Designing a minibinder for a Streptomyces serine protease

Target sequence: MLSHEDALAEARAFLDRTLTDGQYTIVLQPELTKEHAVAWAVRFDSQEHLDTGDMTRAPFTRVVIVPKDGAEPPYFPPSHLSVAELNARLAGPAGSAGPAPVASGT

Starting binder sequence: PEKELRKLIALYYKVFKKRNIKVSISSEGEFEFEMPPNEKENPYAGILNVREYYLKKYGEEAISEEKFLNLAKEVFKEMQQ

The two are predicted to dock like this:
């Protein structure tokens, strides 16, 4: 099972080989990265967007999905999935075991 | 607030043009993209970033995904003329 550090390293490698046009200076955001039951949702942004606040400078996709078992390579979420559908898939077969829709104090 | 959102959508249309991504709306009302060979990023995810930005500024319930996508389609159609 990939750790948080492993997921960050896998995401960096994936981004370096995938976003090669030099348009972005990629910055991983470990504090925004979320653990799901079957994968890490590694958040990232461009330094250009962070410096200027101009979202047209941000990457179109700002999350890399890194499966925990390592059987699949990292990937960008499929374009046809809503956020809810993506989160449900990342929660595994048991459904939404991640963030609770009705939060009680923890 | 919606006027700001429309402007941001229009800016993304200009980003698509600069990157040679052709966007159109099918007869069934769905986004269609024609991508240059080396484009690795999904332009649909870029459109959804606009909604995410708006929700961060005005709250998670400021606009539904369905309503946002319909608005984005209207803006793109307007800009294609």
């Amino acid at each position: 099972m990939l750790s948080h550090e492993d997921a960050l390293a896998e995401a960096r490698a994936f981004l370096d080989r995938t976003l090669t046009d030099g348009q972005y200076t990629i910055v991983l955001q470990p504090e925004l990265t979320k653990e799901h039951a079957v994968a890490w949702a590694v958040r990232f942004d461009s330094q250009e967007h962070l410096d200027t606040g101009d979202m047209t400078r941000a990457p179109f996709t700002r999350v890399v999905i890194v499966p925990k078992d390592g059987a699949e390579p990292p990937y960008f979420p499929p374009s046809h999935l809503s956020v809810a559908e993506l989160n449900a898939r990342l929660a595994g077969p048991a459904g939404s075991a991640g963030p609770a829709p009705v939060a009680s104090g923890t | 607030p919606e006027k700001e959102l429309r402007k941001l959508i229009a800016l993304y249309y200009k980003v698509f043009k600069k990157r040679n991504i052709k966007v159109s709306i099918s007869s069934e009302g769905e986004f269609e993209f024609e991508m240059p060979p080396n484009e690795k990023e999904n332009p649909y995810a870029g459109i959804l970033n606009v909604r995410e930005y708006y929700l961060k500024k005005y709250g998670e319930e400021a606009i539904s995904e369905e309503k946002f996508l319909n608005l984005a389609k209207e803006v793109f159609k307007e800009m294609q003329q």

All structures and effects on binding described here are computed estimates, and none has been tested by experiment.

1. What does V50→L in the binder's second helix do? It is expected to make little difference, so the starting design remains the template, the best design so far and the basis for the next variant. V50 rests against target M55, whereas the longer leucine only grazes it, and binder Y12 also stops packing there.

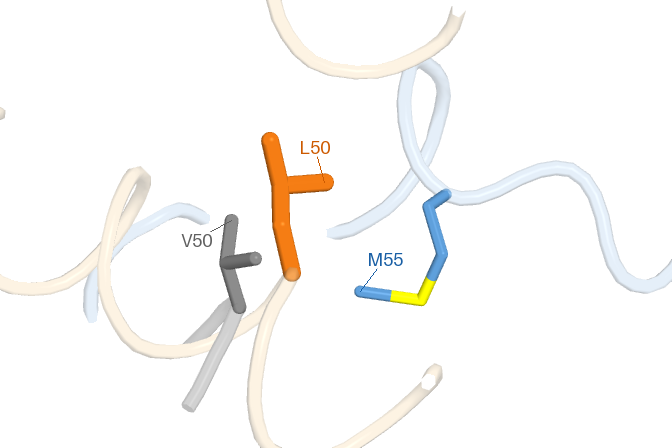
V50→L near target M55, with the old side chain in gray, the new one in orange and target residues in blue. In every panel, a dashed line is a polar contact in that particular model; the text counts only contacts that most of the models share.

2. How does the binder fare with the loop mutations I21→Y and K40→N? The pair is expected to hurt and is dropped. In the template, I21 lies against target F60, and K40 brushes target T18 and F76. The variant cannot be placed reliably on the target, so its contacts are unknown and neither mutation can be singled out.

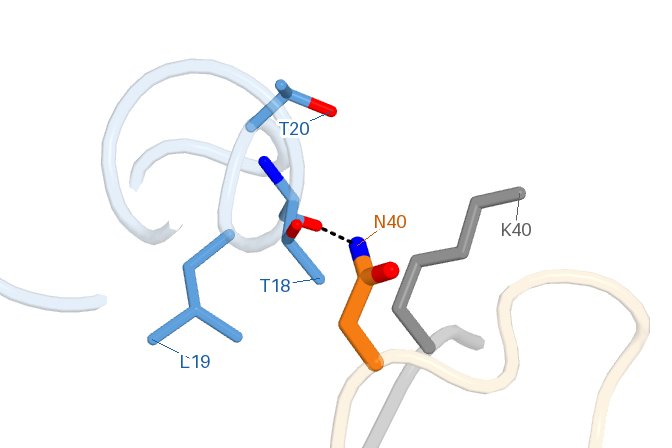
K40→N with target T18, L19 and T20.

3. What about K40→S alone, in the same loop? Predicted binding stays about level, and the template keeps its lysine. Serine replaces the faint contacts with target T18 and F76 with a hydrogen bond to the T18 backbone. That bond may bring little because polar groups at an interface edge can bond with water just as well.

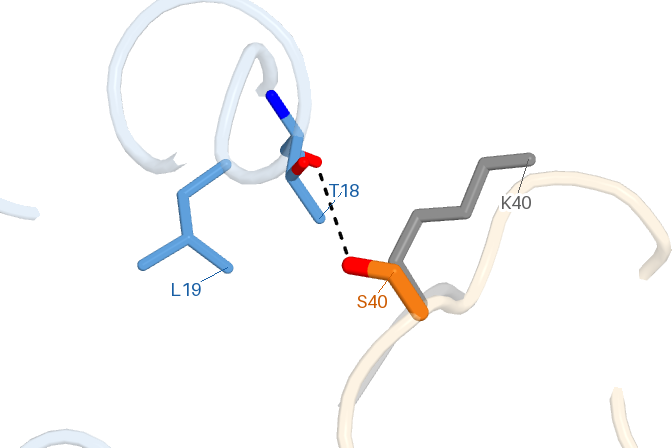
K40→S with target T18 and L19.

4. What follows from N49→Q in the binder's second helix? This mutation is expected to help, and the variant becomes the template. Asparagine hydrogen-bonds to the backbone of target P59 and F60. Glutamine keeps the P59 bond, gains one to target R62, and packs against target M55 and R62. Its extra reach seems to outweigh the loss of the F60 bond, of binder N42's packing on target S79, and of binder E52's salt bridge to R62.

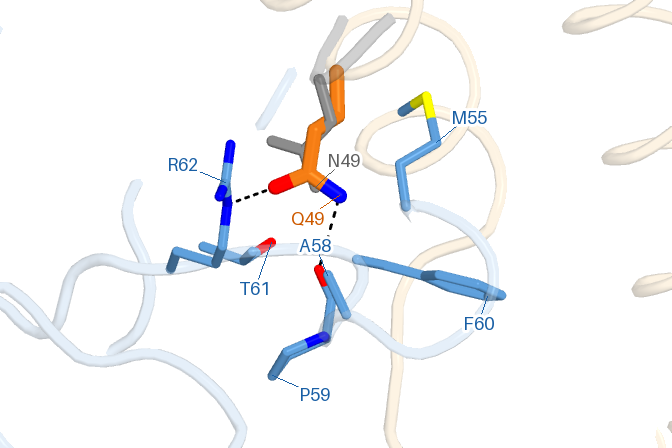
N49→Q with target M55, A58, P59, F60, T61 and R62.

5. How do V15→F in the first helix and A45→T in the second affect the binder? They are expected to hurt badly and are discarded. V15 sits against target T56 and F60, while A45 skims target F60, T61 and S79. Both replacements are larger, so crowding around F60 is plausible, but the variant has no dependable pose in which to check this.

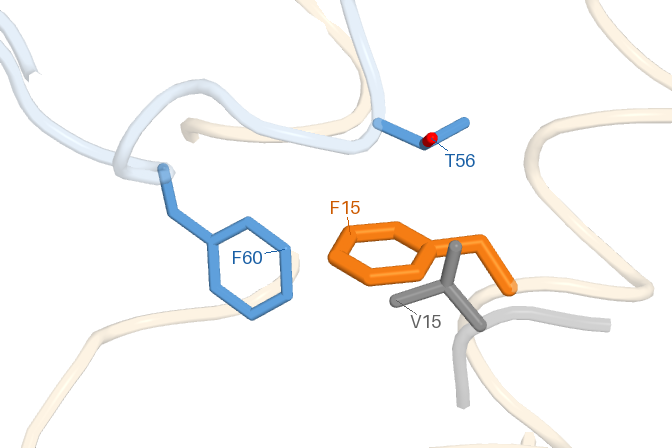
V15→F with target T56 and F60.

6. What happens with Q49→H in the binder's second helix? The model expects it to hurt, so glutamine stays. Histidine still packs against target M55 and R62 and hydrogen-bonds to R62, and binder E52 regains its salt bridge. However, the bond to the target P59 backbone disappears. Both asparagine and glutamine make that bond, which suggests that an amide suits this site better than a rigid ring.

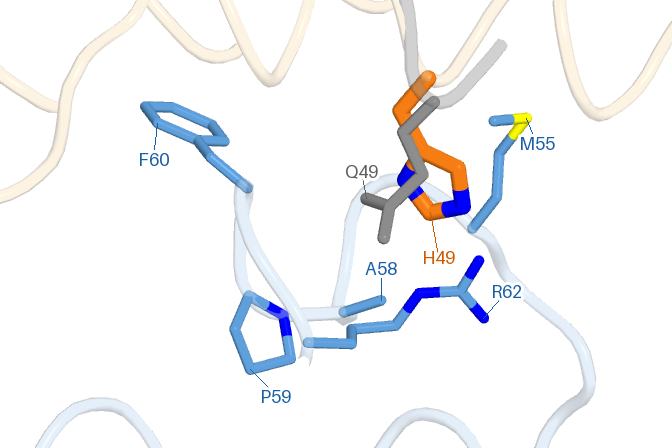
Q49→H with target M55, A58, P59, F60 and R62.

7. What is the effect of L8→W in the first helix together with Y53→F in the second? They are expected to help greatly, and both enter the template. W8 lies against target M55, as leucine did, but offers a broader face. Y53 packed only against M55, whereas F53 also reaches target H49 and R62. Aromatic rings pair well with methionine, and shedding the hydroxyl may let the ring settle more closely, though the gain cannot be divided between the mutations.

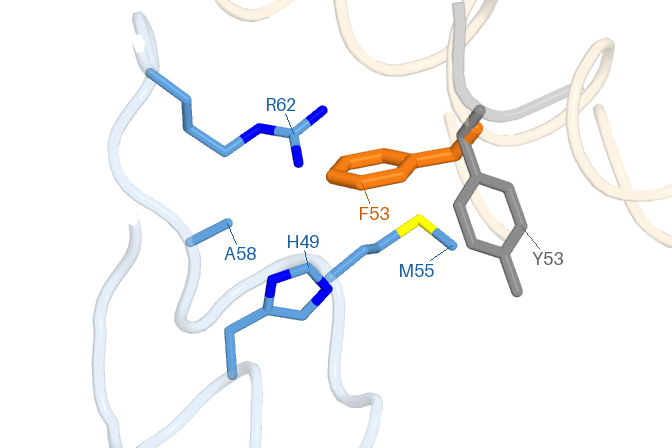
Y53→F with target H49, M55, A58 and R62.

8. Where do L11→D in the first helix and Q80→N in the third leave the binder? Its predicted binding is essentially unchanged, and neither is adopted. Leucine's packing against target T56 fades to a light touch with aspartate, and binder position 80 makes no lasting contact with either side chain. Tolerance of a short, charged residue suggests that position 11 is peripheral.

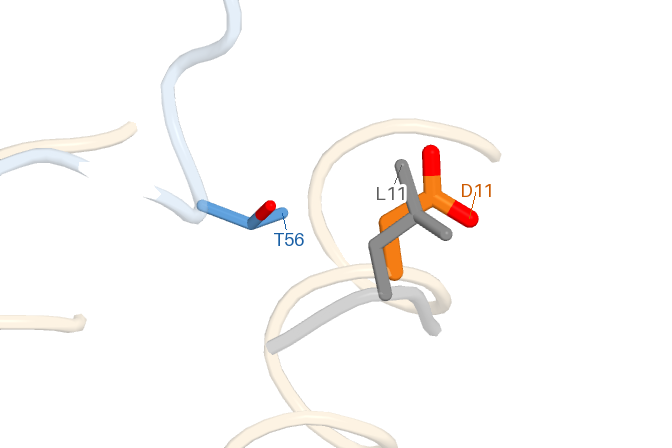
L11→D with target T56.

9. How does K40→R in the loop combine with G46→D in the second helix? The combination is expected to hurt severely and is set aside. In this template, K40 rests on target T18, and G46 just meets target F60. No trustworthy pose emerges for the variant. Arginine preserves the charge, whereas aspartate adds bulk and charge near a nonpolar ring, making G46→D the likelier cause, though this is unproven.

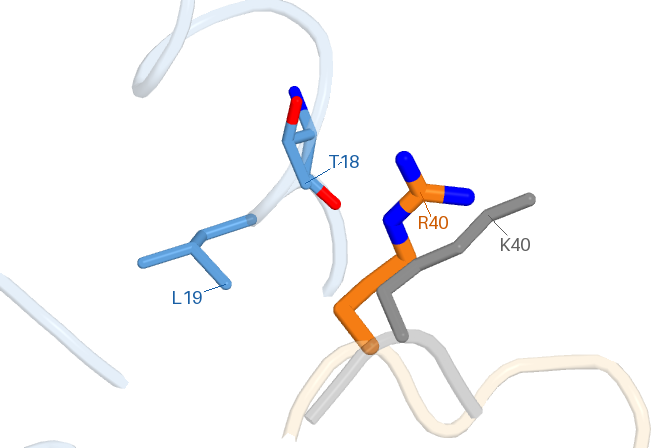
K40→R with target T18 and L19, the variant laid onto the template's pose.

10. What comes of E41→N in the loop with P43→E at the start of the second helix? Together they are expected to hurt a great deal, and the template stands. E41 packs against target L19, Y24 and F60 and hydrogen-bonds to Y24 and the F60 backbone, while P43 only brushes F60. The variant's placement is uncertain. Asparagine may be too short to do glutamate's work, but losing the rigid proline could also matter.

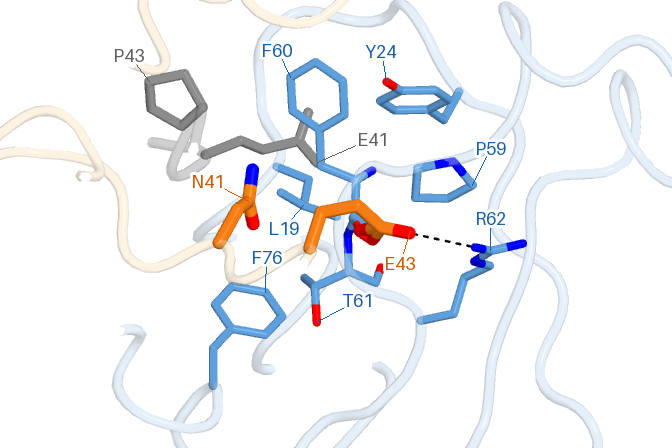
E41→N and P43→E with target L19, Y24, P59, F60, T61, R62 and F76.

11. How does the binder respond to R19→K in the first helix and I21→F in the following loop? These mutations are expected to hurt considerably, so neither is kept. R19 hydrogen-bonds to target Y24 and lies against target F60, which I21 now touches only lightly. Lysine lacks arginine's flat, hydrogen-bonding end, and phenylalanine needs more room than isoleucine. Either could be responsible, since the variant yields no reliable pose.

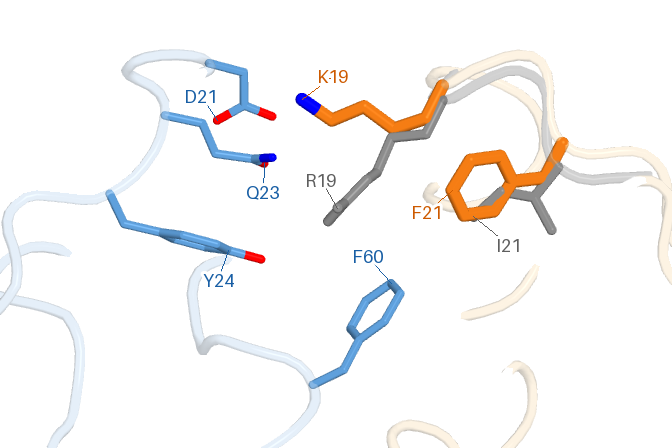
R19→K and I21→F with target D21, Q23, Y24 and F60, the variant laid onto the template's pose.

12. What does F16→Y do in the binder's first helix? It is expected to hurt sharply, and phenylalanine is retained. Tyrosine still packs against target F60, and binder I21 moves closer to that ring, but the binder's pose shifts. The contacts alone do not explain the loss. The added hydroxyl may fit poorly in a snug, nonpolar space.

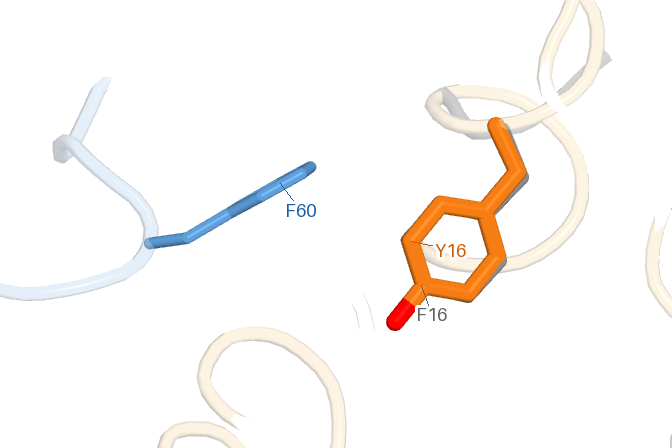
F16→Y with target F60.

13. What is the result of E41→R in the binder's loop? This too is expected to hurt heavily, so it goes no further. Arginine keeps the packing against target L19 and F60 and forms a salt bridge with target D21, while binder I21 settles against F60. Lost are the packing on target Y24 and the hydrogen bonds to Y24 and the F60 backbone. A new charge pair apparently cannot replace glutamate's hydrogen bonding.

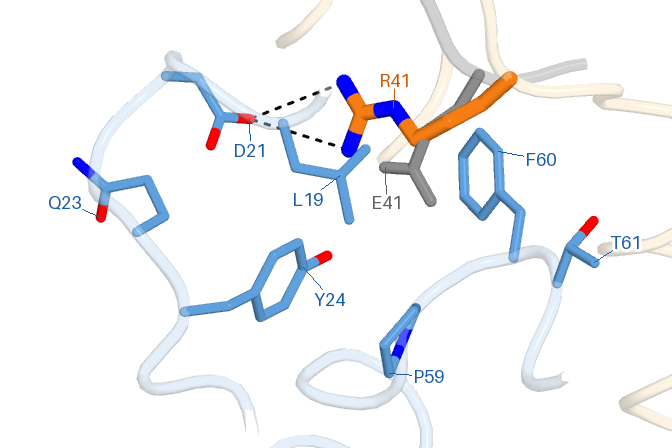
E41→R with target L19, D21, Q23, Y24, P59, F60 and T61.

14. How do W8→L and F16→M, both in the first helix, change things? They are expected to hurt, and the template is unchanged. Leucine still meets target M55, and binder F53 picks up target A58, but M16 has no stable contact where F16 lay against target F60. That missing contact is a likely cost, although the smaller side chain at position 8 may contribute.

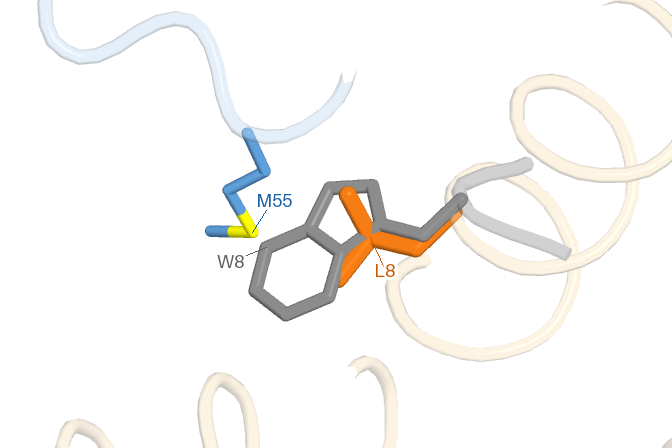
W8→L with target M55.

15. What happens when K40→N is paired with E41→W in the loop? The pair is expected to hurt and is not carried forward. K40's packing on target T18 gives way to glancing contacts with target T18, L19, T20 and D21. W41 spreads over target L19, Y24, I26, F44, P59, F60 and T61, and binder E52 forms a salt bridge to target R62, but glutamate's hydrogen bonds are gone. Broad packing seems an incomplete substitute, though K40→N may share the cost.

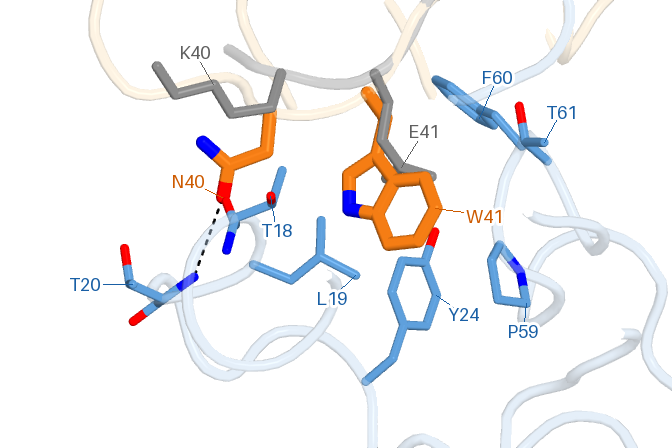
E41→W and K40→N with target T18, L19, T20, Y24, P59, F60 and T61.

16. How do Y12→M in the first helix and Y44→R in the second turn out? They are expected to help substantially, and both join the template. Y12 hydrogen-bonded to the target M55 backbone and packed against target M55, T56 and F60, whereas M12 keeps only the F60 contact. Y44 only skimmed target S79, but R44 hydrogen-bonds to its backbone and packs against target S79 and H80. Arginine's hold on this loop could explain the gain, as could an easier fit for flexible methionine, since neither is tested alone.

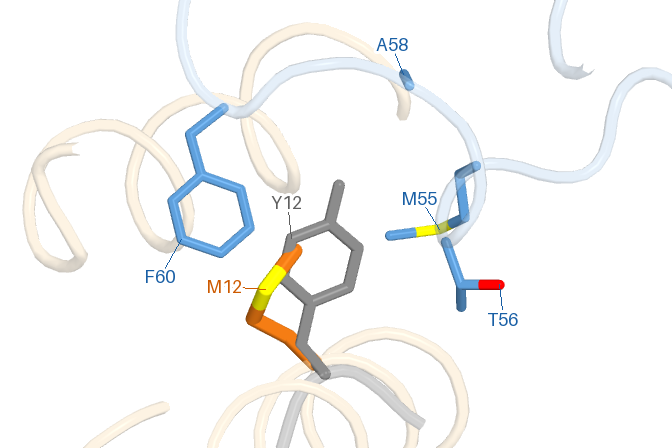
Y12→M with target M55, T56, A58 and F60.

The best design overall carries L8→W, Y12→M, Y44→R, N49→Q and Y53→F. It is predicted to bind far better than the starting design, and its interface is modeled with confidence.

Final binder sequence: PEKELRKWIALMYKVFKKRNIKVSISSEGEFEFEMPPNEKENPRAGILQVREFYLKKYGEEAISEEKFLNLAKEVFKEMQQ

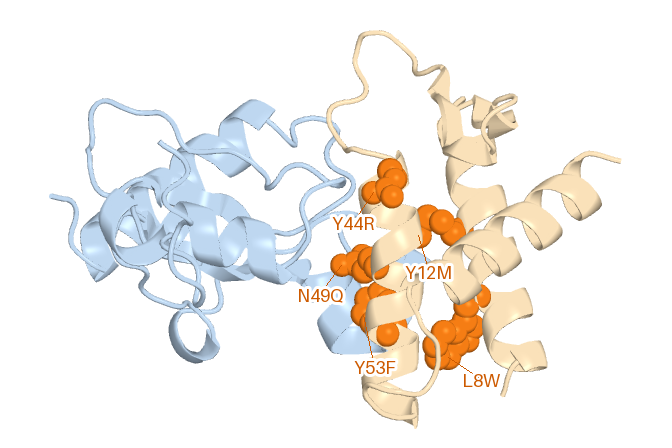
The final complex, with the target in pale blue, the binder in pale orange and side chains that differ from the start as orange spheres.

The predictions favor a close, largely nonpolar fit around target F60, supplied by binder M12, V15 and F16 and edged by R19. They also favor hydrophobic cover for target M55, from binder V50 and the aromatic W8 and F53. Around these patches, they prefer polar side chains with the right reach: glutamate at binder position 41 for target Y24 and the F60 backbone, glutamine at 49 for target R62 and the P59 backbone, and probably arginines at 19 for Y24 and at 44 for target S79 and H80. Binder positions 11, 40, 50 and 80 appear to allow some variation.

The models disfavor a hydroxyl on binder F16, histidine at 49, and trading E41's hydrogen bonds for bulk or a salt bridge. Larger side chains near target F60, at binder positions 15, 21, 45 and 46, also look risky, although that evidence comes only from paired mutations.